Binding a nanobody to the quinol monooxygenase YgiN

A methionine on a helix lay at the centre of the site examined here, on the quinol monooxygenase YgiN from Oryzihumus. Polar residues shared the helical surface with it, and a proline-rich loop ran alongside. The binder was a 122-residue nanobody. All structures and outcomes were computed rather than measured, so experiments might show different effects on binding.

Target sequence: MTVLVEMDMPMPRELIEALGDKMGVHTKAPEGLVSHVLSETGEGCHVMDIWDSPEMFERFRDSELVPQMMSFLQERGMTPPEHLPDPKYTPVYDLVRGS

Starting nanobody sequence: QVQLQESGGGLVQAGGSLRLSCAASGNINSISLFGWYRQAPGKEREFVAGITYGRSTTYADSVKGRFTISRDNAKNTVYLQMNSLKPEDTAVYYCAVIVVRYGRPVRLTQYWGQGTQVTVSS

Backbone model:
């Protein structure tokens, strides 16, 4: 079931962009990713993704995002957070791409 | 709970070699990330080398080509082979591991060893 995946990342934009570059997200989209939207907030970034299923997002998170984030933080001497933001899943009933 | 024990430090002449070991006990899983760090007197702790469970490696520029990190997943042990040692490599070397627990939320915990002294004389 196609889902909207939302998370609030309390990381500065520069750090999230550098992690995305390390992972190559703009070169090859992960399997099951329909769209990826990052917006800036006063406290960090808001992620608003559309995925083919929660399971496909979680597979990407567990196999790609988490290992790459840990390596990224280690290289910069940064302490990892005690936990990641929990995603909020909302069913998508209608999706229209603009031209 | 994870405990880390470093060994293999000591005094060595410049140009020499040492091999550090770090044995981990406790709950280590297949996504753990091991690393070596060092801290010289009066300096901040710096990253030296890291290795994933799948043995993908990363090195600080100052040690590339001279140091090699490896791991034995069956023994939960990570190694740092240090060749062509320089006086500038003199530091306390620390082993660290990040352990991931999947769930709601996904949890990350970093554990540190006590450190082992490496001294390189000219």
């Amino acid at each position: 079931m196609t889902v909207l995946v939302e998370m609030d990342m309390p990381m500065p934009r520069e750090l999230i962009e550098a992690l995305g570059d390390k992972m190559g997200v703009h070169t090859k989209a992960p399997e099951g990713l329909v769209s990826h939207v990052l917006s800036e907030t006063g406290e960090g970034c808001h992620v608003m993704d559309i995925w083919d299923s929660p399971e496909m997002f979680e597979r990407f998170r567990d196999s790609e995002l988490v290992p790459q984030m840990m390596s990224f933080l280690q290289e910069r001497g940064m302490t990892p957070p005690e936990h990641l933001p929990d995603p909020k899943y909302t069913p998508v009933y209608d999706l229209v791409r603009g031209s | 709970q994870v405990q880390l024990q470093e060994s293999g430090g000591g005094l060595v002449q410049a140009g020499g070699s040492l091999r550090l070991s770090c044995a981990a006990s406790g709950n280590i899983n297949s996504i753990s990330l091991f690393g070596w760090y060092r801290q010289a007197p009066g300096k901040e702790r710096e990253f030296v080398a890291g290795i994933t469970y799948g043995r993908s490696t990363t090195y600080a520029d100052s040690v590339k080509g001279r140091f090699t990190i490896s791991r034995d997943n069956a023994k939960n042990t990570v190694y740092l082979q240090m060749n062509s040692l320089k006086p500038e490599d003199t530091a306390v070397y620390y082993c660290a591991v990040i352990v991931v627990r999947y769930g709601r939320p996904v949890r990350l915990t970093q554990y540190w060893g006590q450190g082992t002294q490496v001294t390189v004389s000219s």

Numbering ran sequentially along each chain, without an antibody numbering scheme. At the start, the binder's Leu33 in CDR1 and Ile98, Val100 and Leu108 in CDR3 surrounded that methionine, Met70. CDR3 also paired its backbone with Glu82 and Leu84 of the target loop, while the binder's Phe34, framework Phe47 and Thr58 met target Gln74 and Glu75. A script chose the replacements, all in the binder, and each candidate was built from and compared with the incumbent, the best design so far.

1. I98R and Y102L, both in CDR3, gave a lower predicted affinity. Ile98 had packed against target Met70 and Pro80, and Tyr102 had rested on target Asp62 and hydrogen-bonded to its backbone. The candidate could not be placed with confidence, so its contacts were unknown. Putting a charge against a nonpolar patch was a plausible cost, although the two replacements could not be separated.

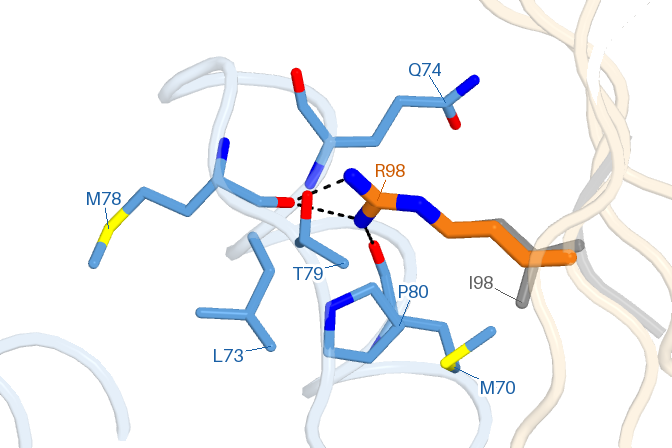
I98R near target Met70 and Pro80, with the old side chain in gray, the new one in orange and target residues in blue. Throughout, dashed lines are the polar contacts of just the one model drawn; only those that persist from model to model count as bonds in the text.

2. With F34Y in CDR1 and T58I in CDR2, predicted affinity was lower, and no reliable binding geometry emerged. Phe34 had bonded to target Gln74 through its backbone, which tyrosine could also do. Thr58 had packed on and hydrogen-bonded to target Glu75, and isoleucine, lacking a hydroxyl, may have left that acid without a partner.

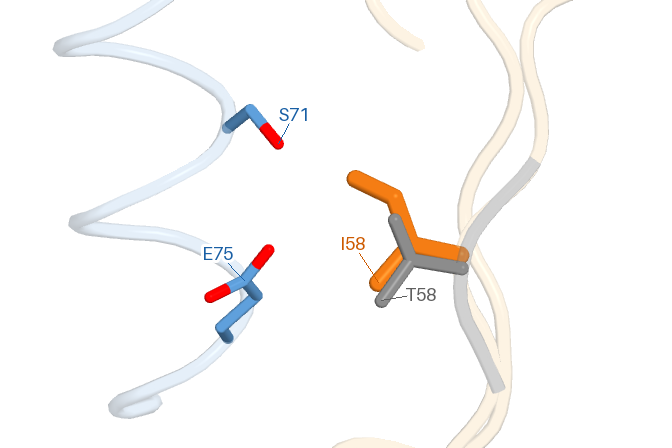
T58I beside target Ser71 and Glu75.

3. The pairing of G35W in CDR1 with V106S in CDR3 had a much lower predicted affinity. Gly35 had only grazed target Gln74, whereas Val106 had packed on target Arg61 and Leu84 and paired backbones with the latter. The candidate's position was uncertain. Tryptophan may have been too bulky for a glycine's place, or serine too small and polar for the valine's.

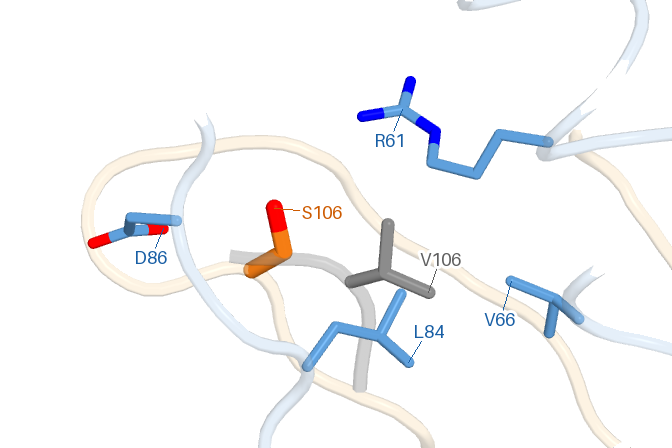
V106S among target Arg61, Val66, Leu84 and Asp86.

4. V100I and V106G, both in CDR3, left predicted affinity far lower, without a dependable model of the complex. Val100 had lain against target Val66 and Met70, where isoleucine was a modest enlargement. Glycine at 106 was the more drastic change, since it removed the side chain that met target Arg61 and Leu84 and probably loosened the paired backbone.

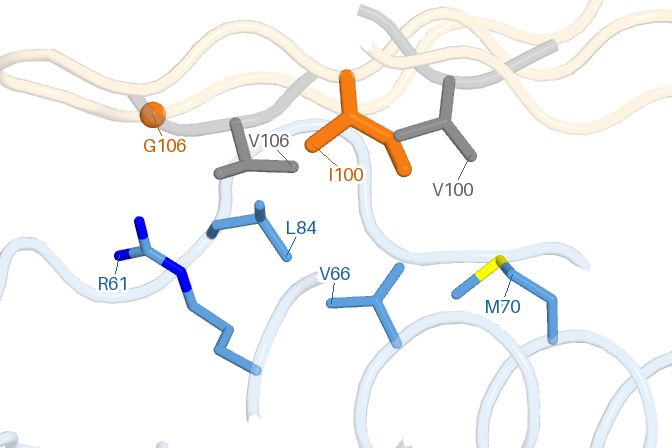
V106G and V100I with target Arg61, Val66, Met70 and Leu84.

5. For T58Y in CDR2 and Y102N in CDR3, predicted affinity was much lower. Both original residues had formed hydrogen bonds, Thr58 with target Glu75 and Tyr102 with the backbone of target Asp62. Their successors could also donate such bonds, but a rigid ring at 58 and a short amide at 102 may have suited the geometry poorly. No trustworthy structure was available to check this.

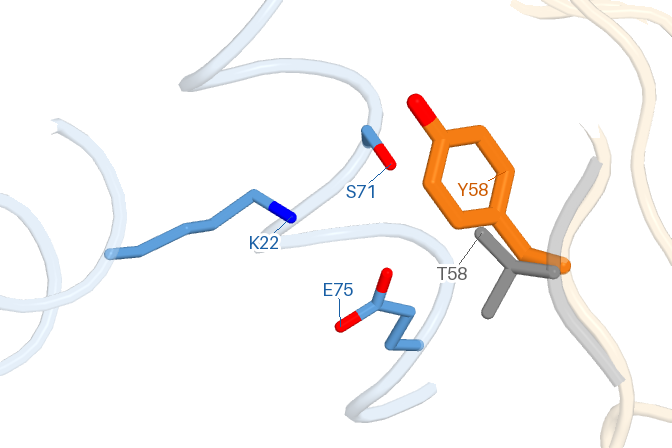
T58Y laid onto the earlier design's pose, near target Lys22, Ser71 and Glu75.

6. L33F in CDR1 and R104A in CDR3 produced a far lower predicted affinity and an unresolved binding mode. Leu33 had fitted against target Met70, Ser71 and Gln74, a helical surface that a phenyl ring might crowd. Alanine also removed the charge with which Arg104 had formed a salt bridge to target Glu58. Either change could have contributed.

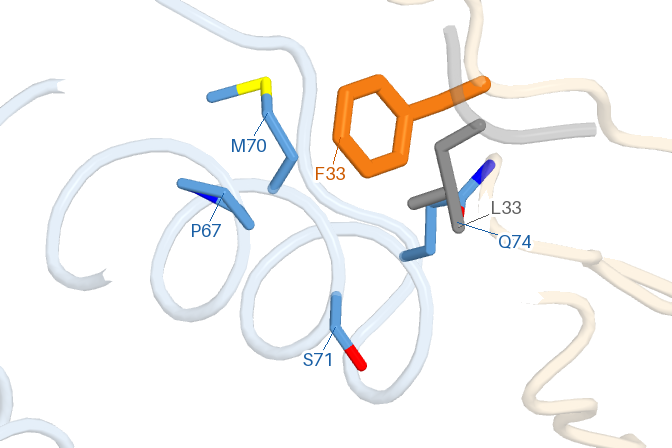
L33F facing target Pro67, Met70, Ser71 and Gln74.

7. When G35N in CDR1 accompanied L108V in CDR3, predicted affinity was much lower. Leu108 had spanned target Met70, Pro80 and Pro81 while its backbone bonded to Glu82. Valine may have been too short to fill that space, and asparagine may have lacked room where Gly35 had skimmed target Gln74. Both remained conjectures, as the complex was not modelled reliably.

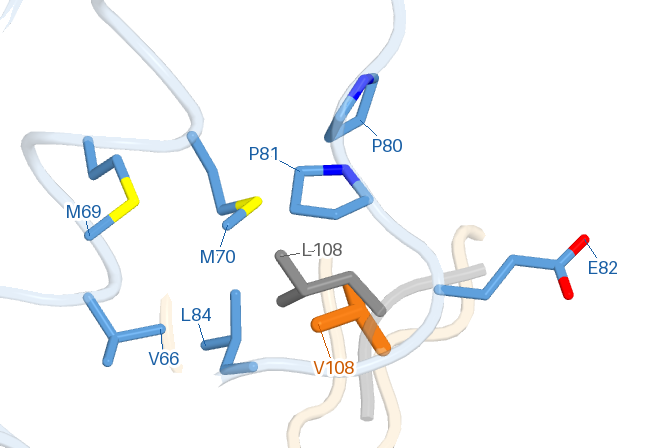
L108V near target Met70, Pro80, Pro81 and Glu82.

8. V106W and L108I together returned a far lower predicted affinity, with no convincing placement on the target. These CDR3 positions had held the backbone bonds to target Leu84 and Glu82. Isoleucine preserved leucine's size and nonpolar character, so the likelier difficulty was fitting tryptophan where valine had sat against target Arg61 and Leu84.

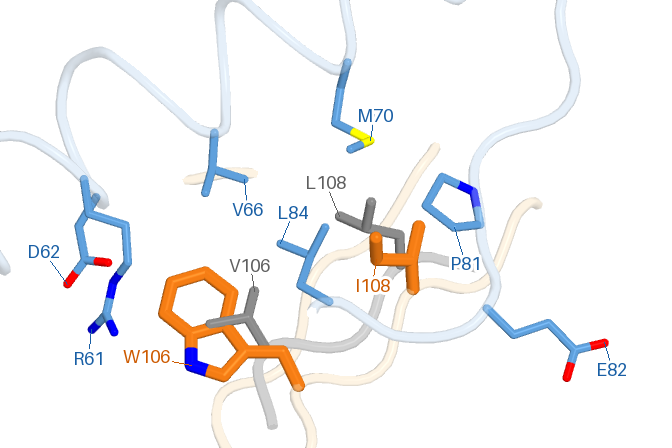
L108I and V106W with target Arg61, Met70, Glu82 and Leu84.

9. A candidate carrying G50L in CDR2, with R104K and P105A in CDR3, was much lower in predicted affinity. Gly50 had lain at the fringe of target Gln74, Arg104 had paired with target Glu58, and Pro105 had leaned on target His83. Lysine kept the charge, but leucine added bulk and alanine relaxed the loop. Without a credible structure, the loss could not be assigned.

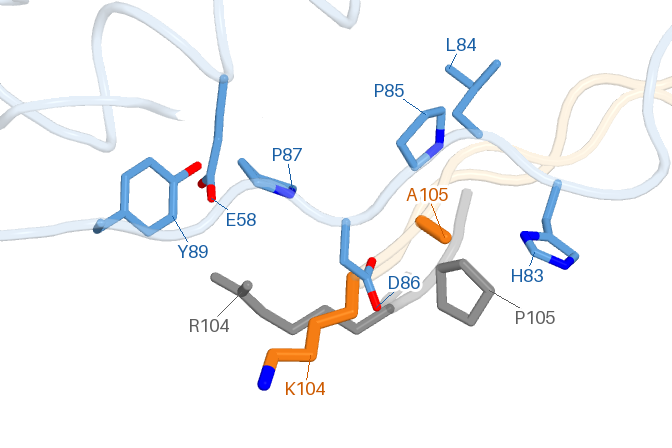
P105A and R104K laid onto the earlier design's pose, near target Glu58, His83 and Asp86.

10. P105R and R107Y, both in CDR3, gave a higher predicted affinity, and the candidate became the incumbent. Pro105 had only packed on target His83. Arg105 kept that contact, added a hydrogen bond to it, and reached target Asp86 with packing and a salt bridge. Tyr107 settled against His83, which Arg107 had merely brushed. A better match to the loop's acid and ring probably outweighed the loss of the binder's Tyr102 hydrogen bond to target Asp62.

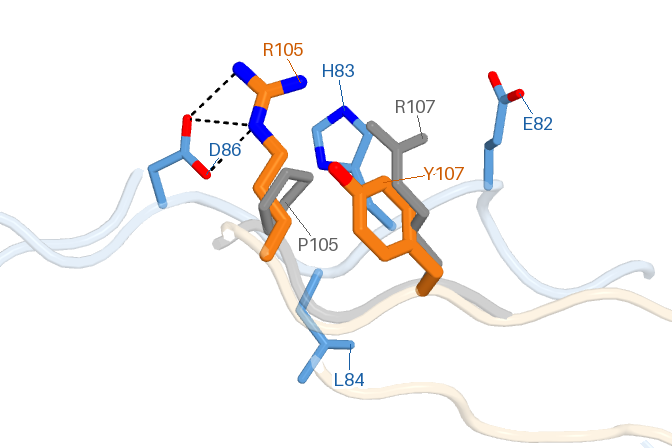
P105R and R107Y beside target Glu82, His83, Leu84 and Asp86.

11. With L33F in CDR1 and Y107H in CDR3, predicted affinity was far lower, and the docking was uncertain. Leu33 had been packing on target Met70 and Gln74, and Tyr107 on target His83. Histidine offered a smaller ring, but the recurrence of Phe33 in a weaker candidate also cast suspicion on bulk against the helix.

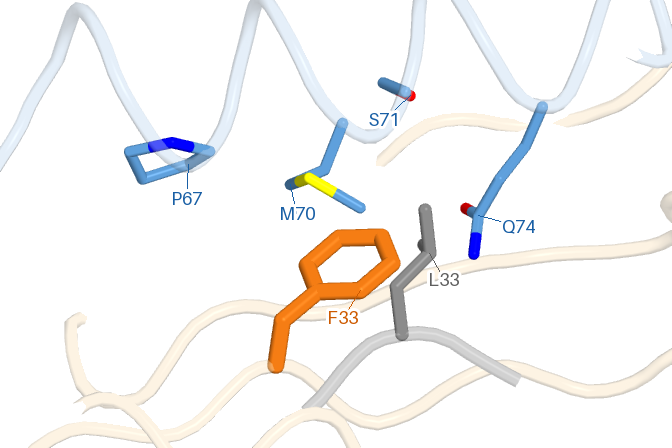
L33F next to target Pro67, Met70, Ser71 and Gln74.

12. G50S in CDR2, joined by Y102F and V106A in CDR3, gave a much lower predicted affinity and no well-defined complex. Serine added a side chain near target Gln74, and phenylalanine kept the ring that had rested on target Asp62. Alanine shortened the side chain against target Arg61 and Leu84, and the result fitted a requirement for valine's size and shape at 106.

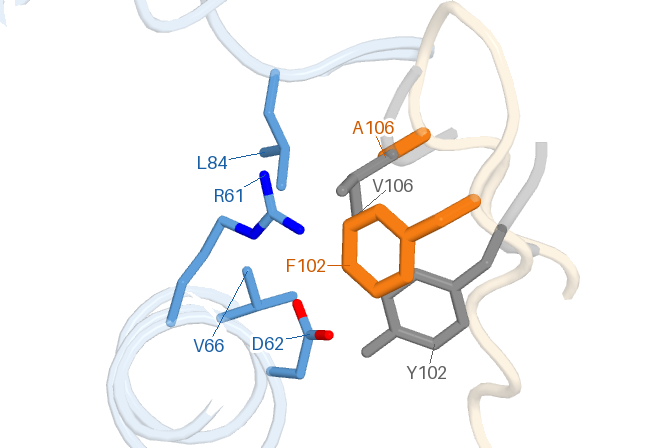
V106A and Y102F with target Arg61, Asp62, Val66 and Leu84.

13. The CDR3 replacements Y107S and L108F resulted in a lower predicted affinity. Ser107 scarcely reached target His83, on which tyrosine had packed. Phe108 kept the backbone bond and packing on target Met70 and Pro80, exchanging Pro81 for Val66, Met69, His83 and Leu84. Elsewhere, the binder's Tyr102 gained target Val66, but its Arg105 lost the His83 hydrogen bond and Asp86 packing, and its Phe47 left Glu75. Wider contact at 108 apparently did not compensate.

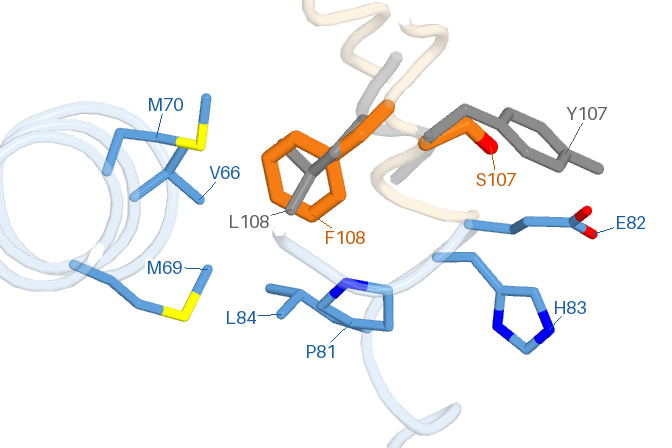
L108F and Y107S near target Val66, Met69, Met70, His83 and Leu84.

14. I31N in CDR1 and Y102L in CDR3 yielded a higher predicted affinity, and both were carried forward. Ile31 had grazed target Met70, Asn31 made no lasting contact, and Leu102 packed on target Asp62 as tyrosine had. The binder's Gly103 gained a backbone hydrogen bond to target Arg61, and Leu108 traded target Pro81 for His83 and Leu84, although Arg105 lost its His83 hydrogen bond and Asp86 packing. CDR3 may have seated itself better. The result also pointed to I98R as the likelier burden in the first candidate.

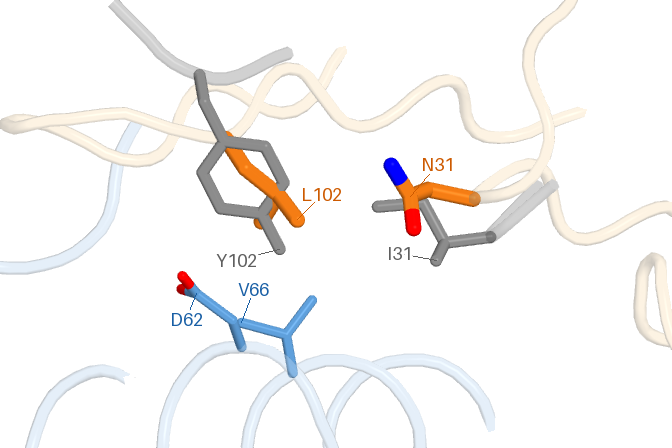
Y102L and I31N, shown with target Asp62 and Val66.

15. For L102Y, R105P and L108F, all in CDR3, predicted affinity was much lower. Tyr102 regained its bond to the target Asp62 backbone and touched Val66, Phe108 added target Val66 and Pro81, and the binder's Arg104 paired with target Glu58. However, Pro105 kept only the His83 packing, giving up the salt bridge to target Asp86, and the binder's Gln110 left target Pro80. Those losses, or strain from the larger rings, may have outweighed the gains.

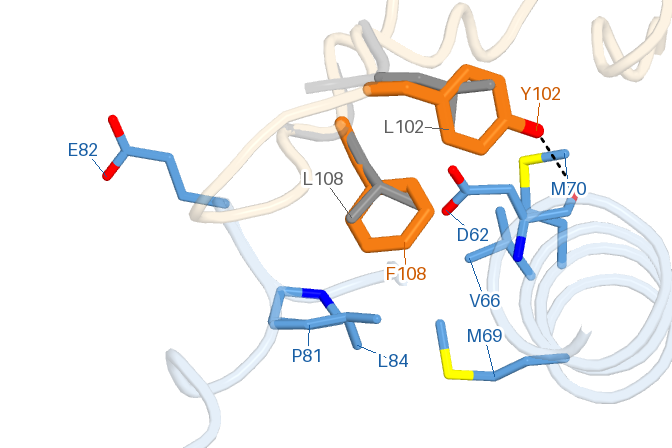
L108F and L102Y among target Asp62, Val66, Met69, Met70 and Leu84.

16. L33H in CDR1, with R105Q and L108F in CDR3, was far lower in predicted affinity. His33 retained target Met70 but lost Gln74. Gln105 left target His83 and met Asp86 through packing and a neutral hydrogen bond instead of a salt bridge. Phe108 again added target Val66 and Pro81 while the binder's Gln110 lost Pro80, suggesting that the ring disturbed nearby packing.

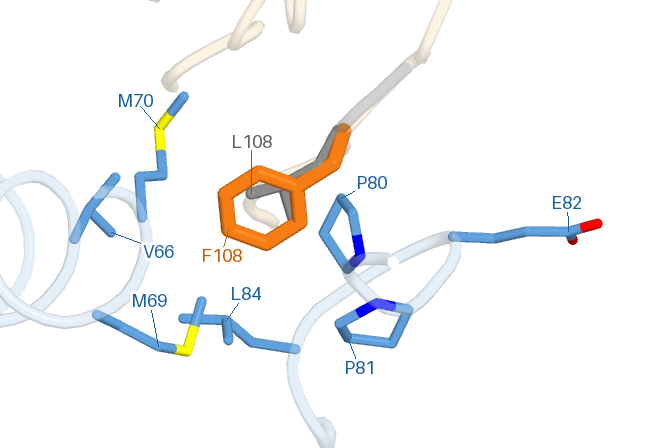
L108F against target Val66, Met69, Met70, Pro80 and Leu84.

17. Combining L33S in CDR1 with G103Q and L108R in CDR3 gave a much lower predicted affinity, and the binder found no assured position. Serine withdrew nonpolar surface from target Met70, and glutamine may have restricted the backbone with which Gly103 had bonded to target Arg61. Arginine brought a charge where Leu108 had met target Met69, Met70, Pro80 and Leu84, plausibly a severe mismatch.

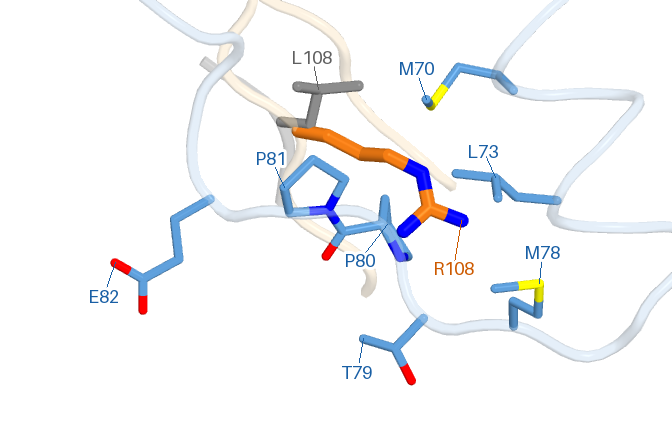
L108R laid onto the earlier design's pose, near target Met70, Leu73, Met78 and Pro80.

18. With F34Y in CDR1 and Y107N in CDR3, predicted affinity was far lower. Tyr34 preserved the backbone bond to target Gln74, whereas Asn107 made only glancing contact with target Glu82 and His83. The binder's Leu108 also lost His83, though its Val106 gained target Val66. Uncovering the histidine seemed the likelier cause, but a cost from the added hydroxyl at 34 was not excluded.

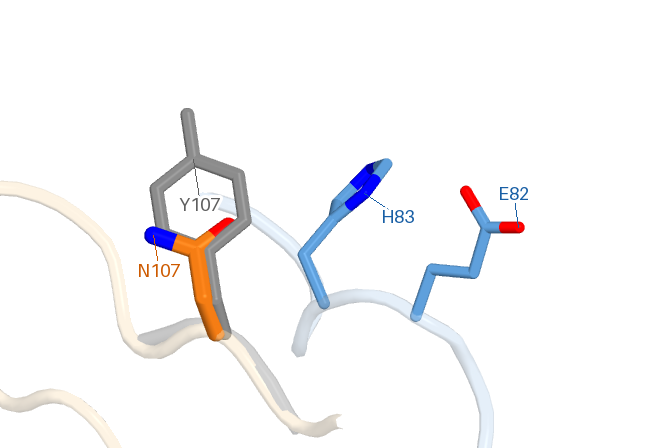
Y107N beside target Glu82 and His83.

19. T57S and T58R in CDR2, with L108I in CDR3, gave a higher predicted affinity and a new incumbent. Position 57 made no persistent target contact before or after. Thr58 had by then only packed on target Glu75, while Arg58 added a salt bridge to it, a hydrogen bond to Gln74 and packing on Ser71. Ile108 kept the backbone bond and exchanged target Met69 for Pro81. The binder's Leu33 shifted from target Gln74 to Ser71, and its Val106 gained Val66. Arginine's reach and charge offered the clearest explanation, though its effect was not isolated.

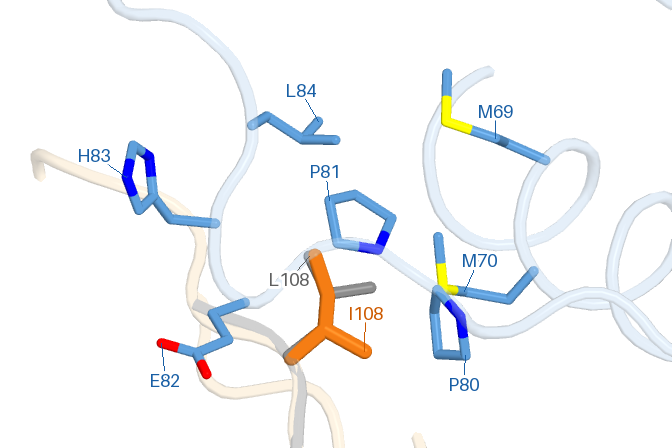
L108I among target Met70, Pro80, Pro81, His83 and Leu84.

This candidate was the best overall, with a confidently modelled interface and a far higher predicted affinity than the starting nanobody. It carried I31N, T57S, T58R, Y102L, P105R, R107Y and L108I.

Final nanobody sequence: QVQLQESGGGLVQAGGSLRLSCAASGNINSNSLFGWYRQAPGKEREFVAGITYGRSSRYADSVKGRFTISRDNAKNTVYLQMNSLKPEDTAVYYCAVIVVRLGRRVYITQYWGQGTQVTVSS

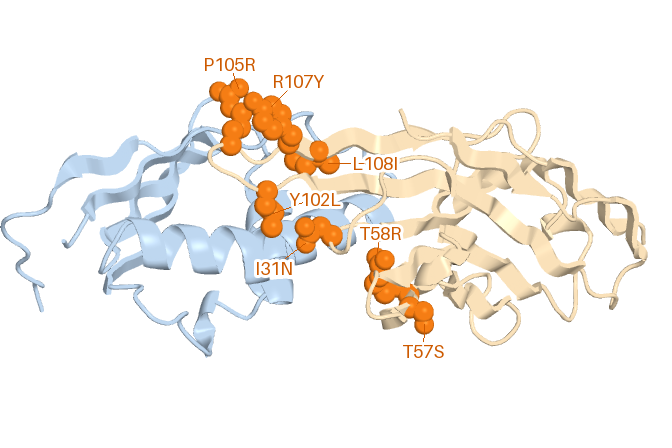
The whole final complex, with the target in pale blue, the binder in pale orange and side chains that differ from the start as orange spheres.

Because replacements always came in groups, the preferences at single positions remained inferences. The predictions favored a core of aliphatic binder side chains around target Val66, Met70 and Pro80: leucine at 33, isoleucine at 98, valine at 100, and leucine or isoleucine at 108. They also favored valine at 106, since every smaller or larger residue tried there appeared in a candidate with much lower predicted affinity. Backbone bonds completed this core, running from binder positions 34, 103, 106 and 108 to target Gln74, Arg61, Leu84 and Glu82, respectively.

Around it, the predictions favored arginine at binder positions 58 and 105, facing target Glu75 and Asp86, tyrosine at 107 against target His83, and leucine at 102 against target Asp62. They disfavored charge at 98 or 108, rings at 33 or 108, smaller polar residues at 107, and added side chains at the binder's glycines 35, 50 and 103. A close nonpolar fit at the centre, with positive charges reaching the target's acids at either edge, served this site best in the models.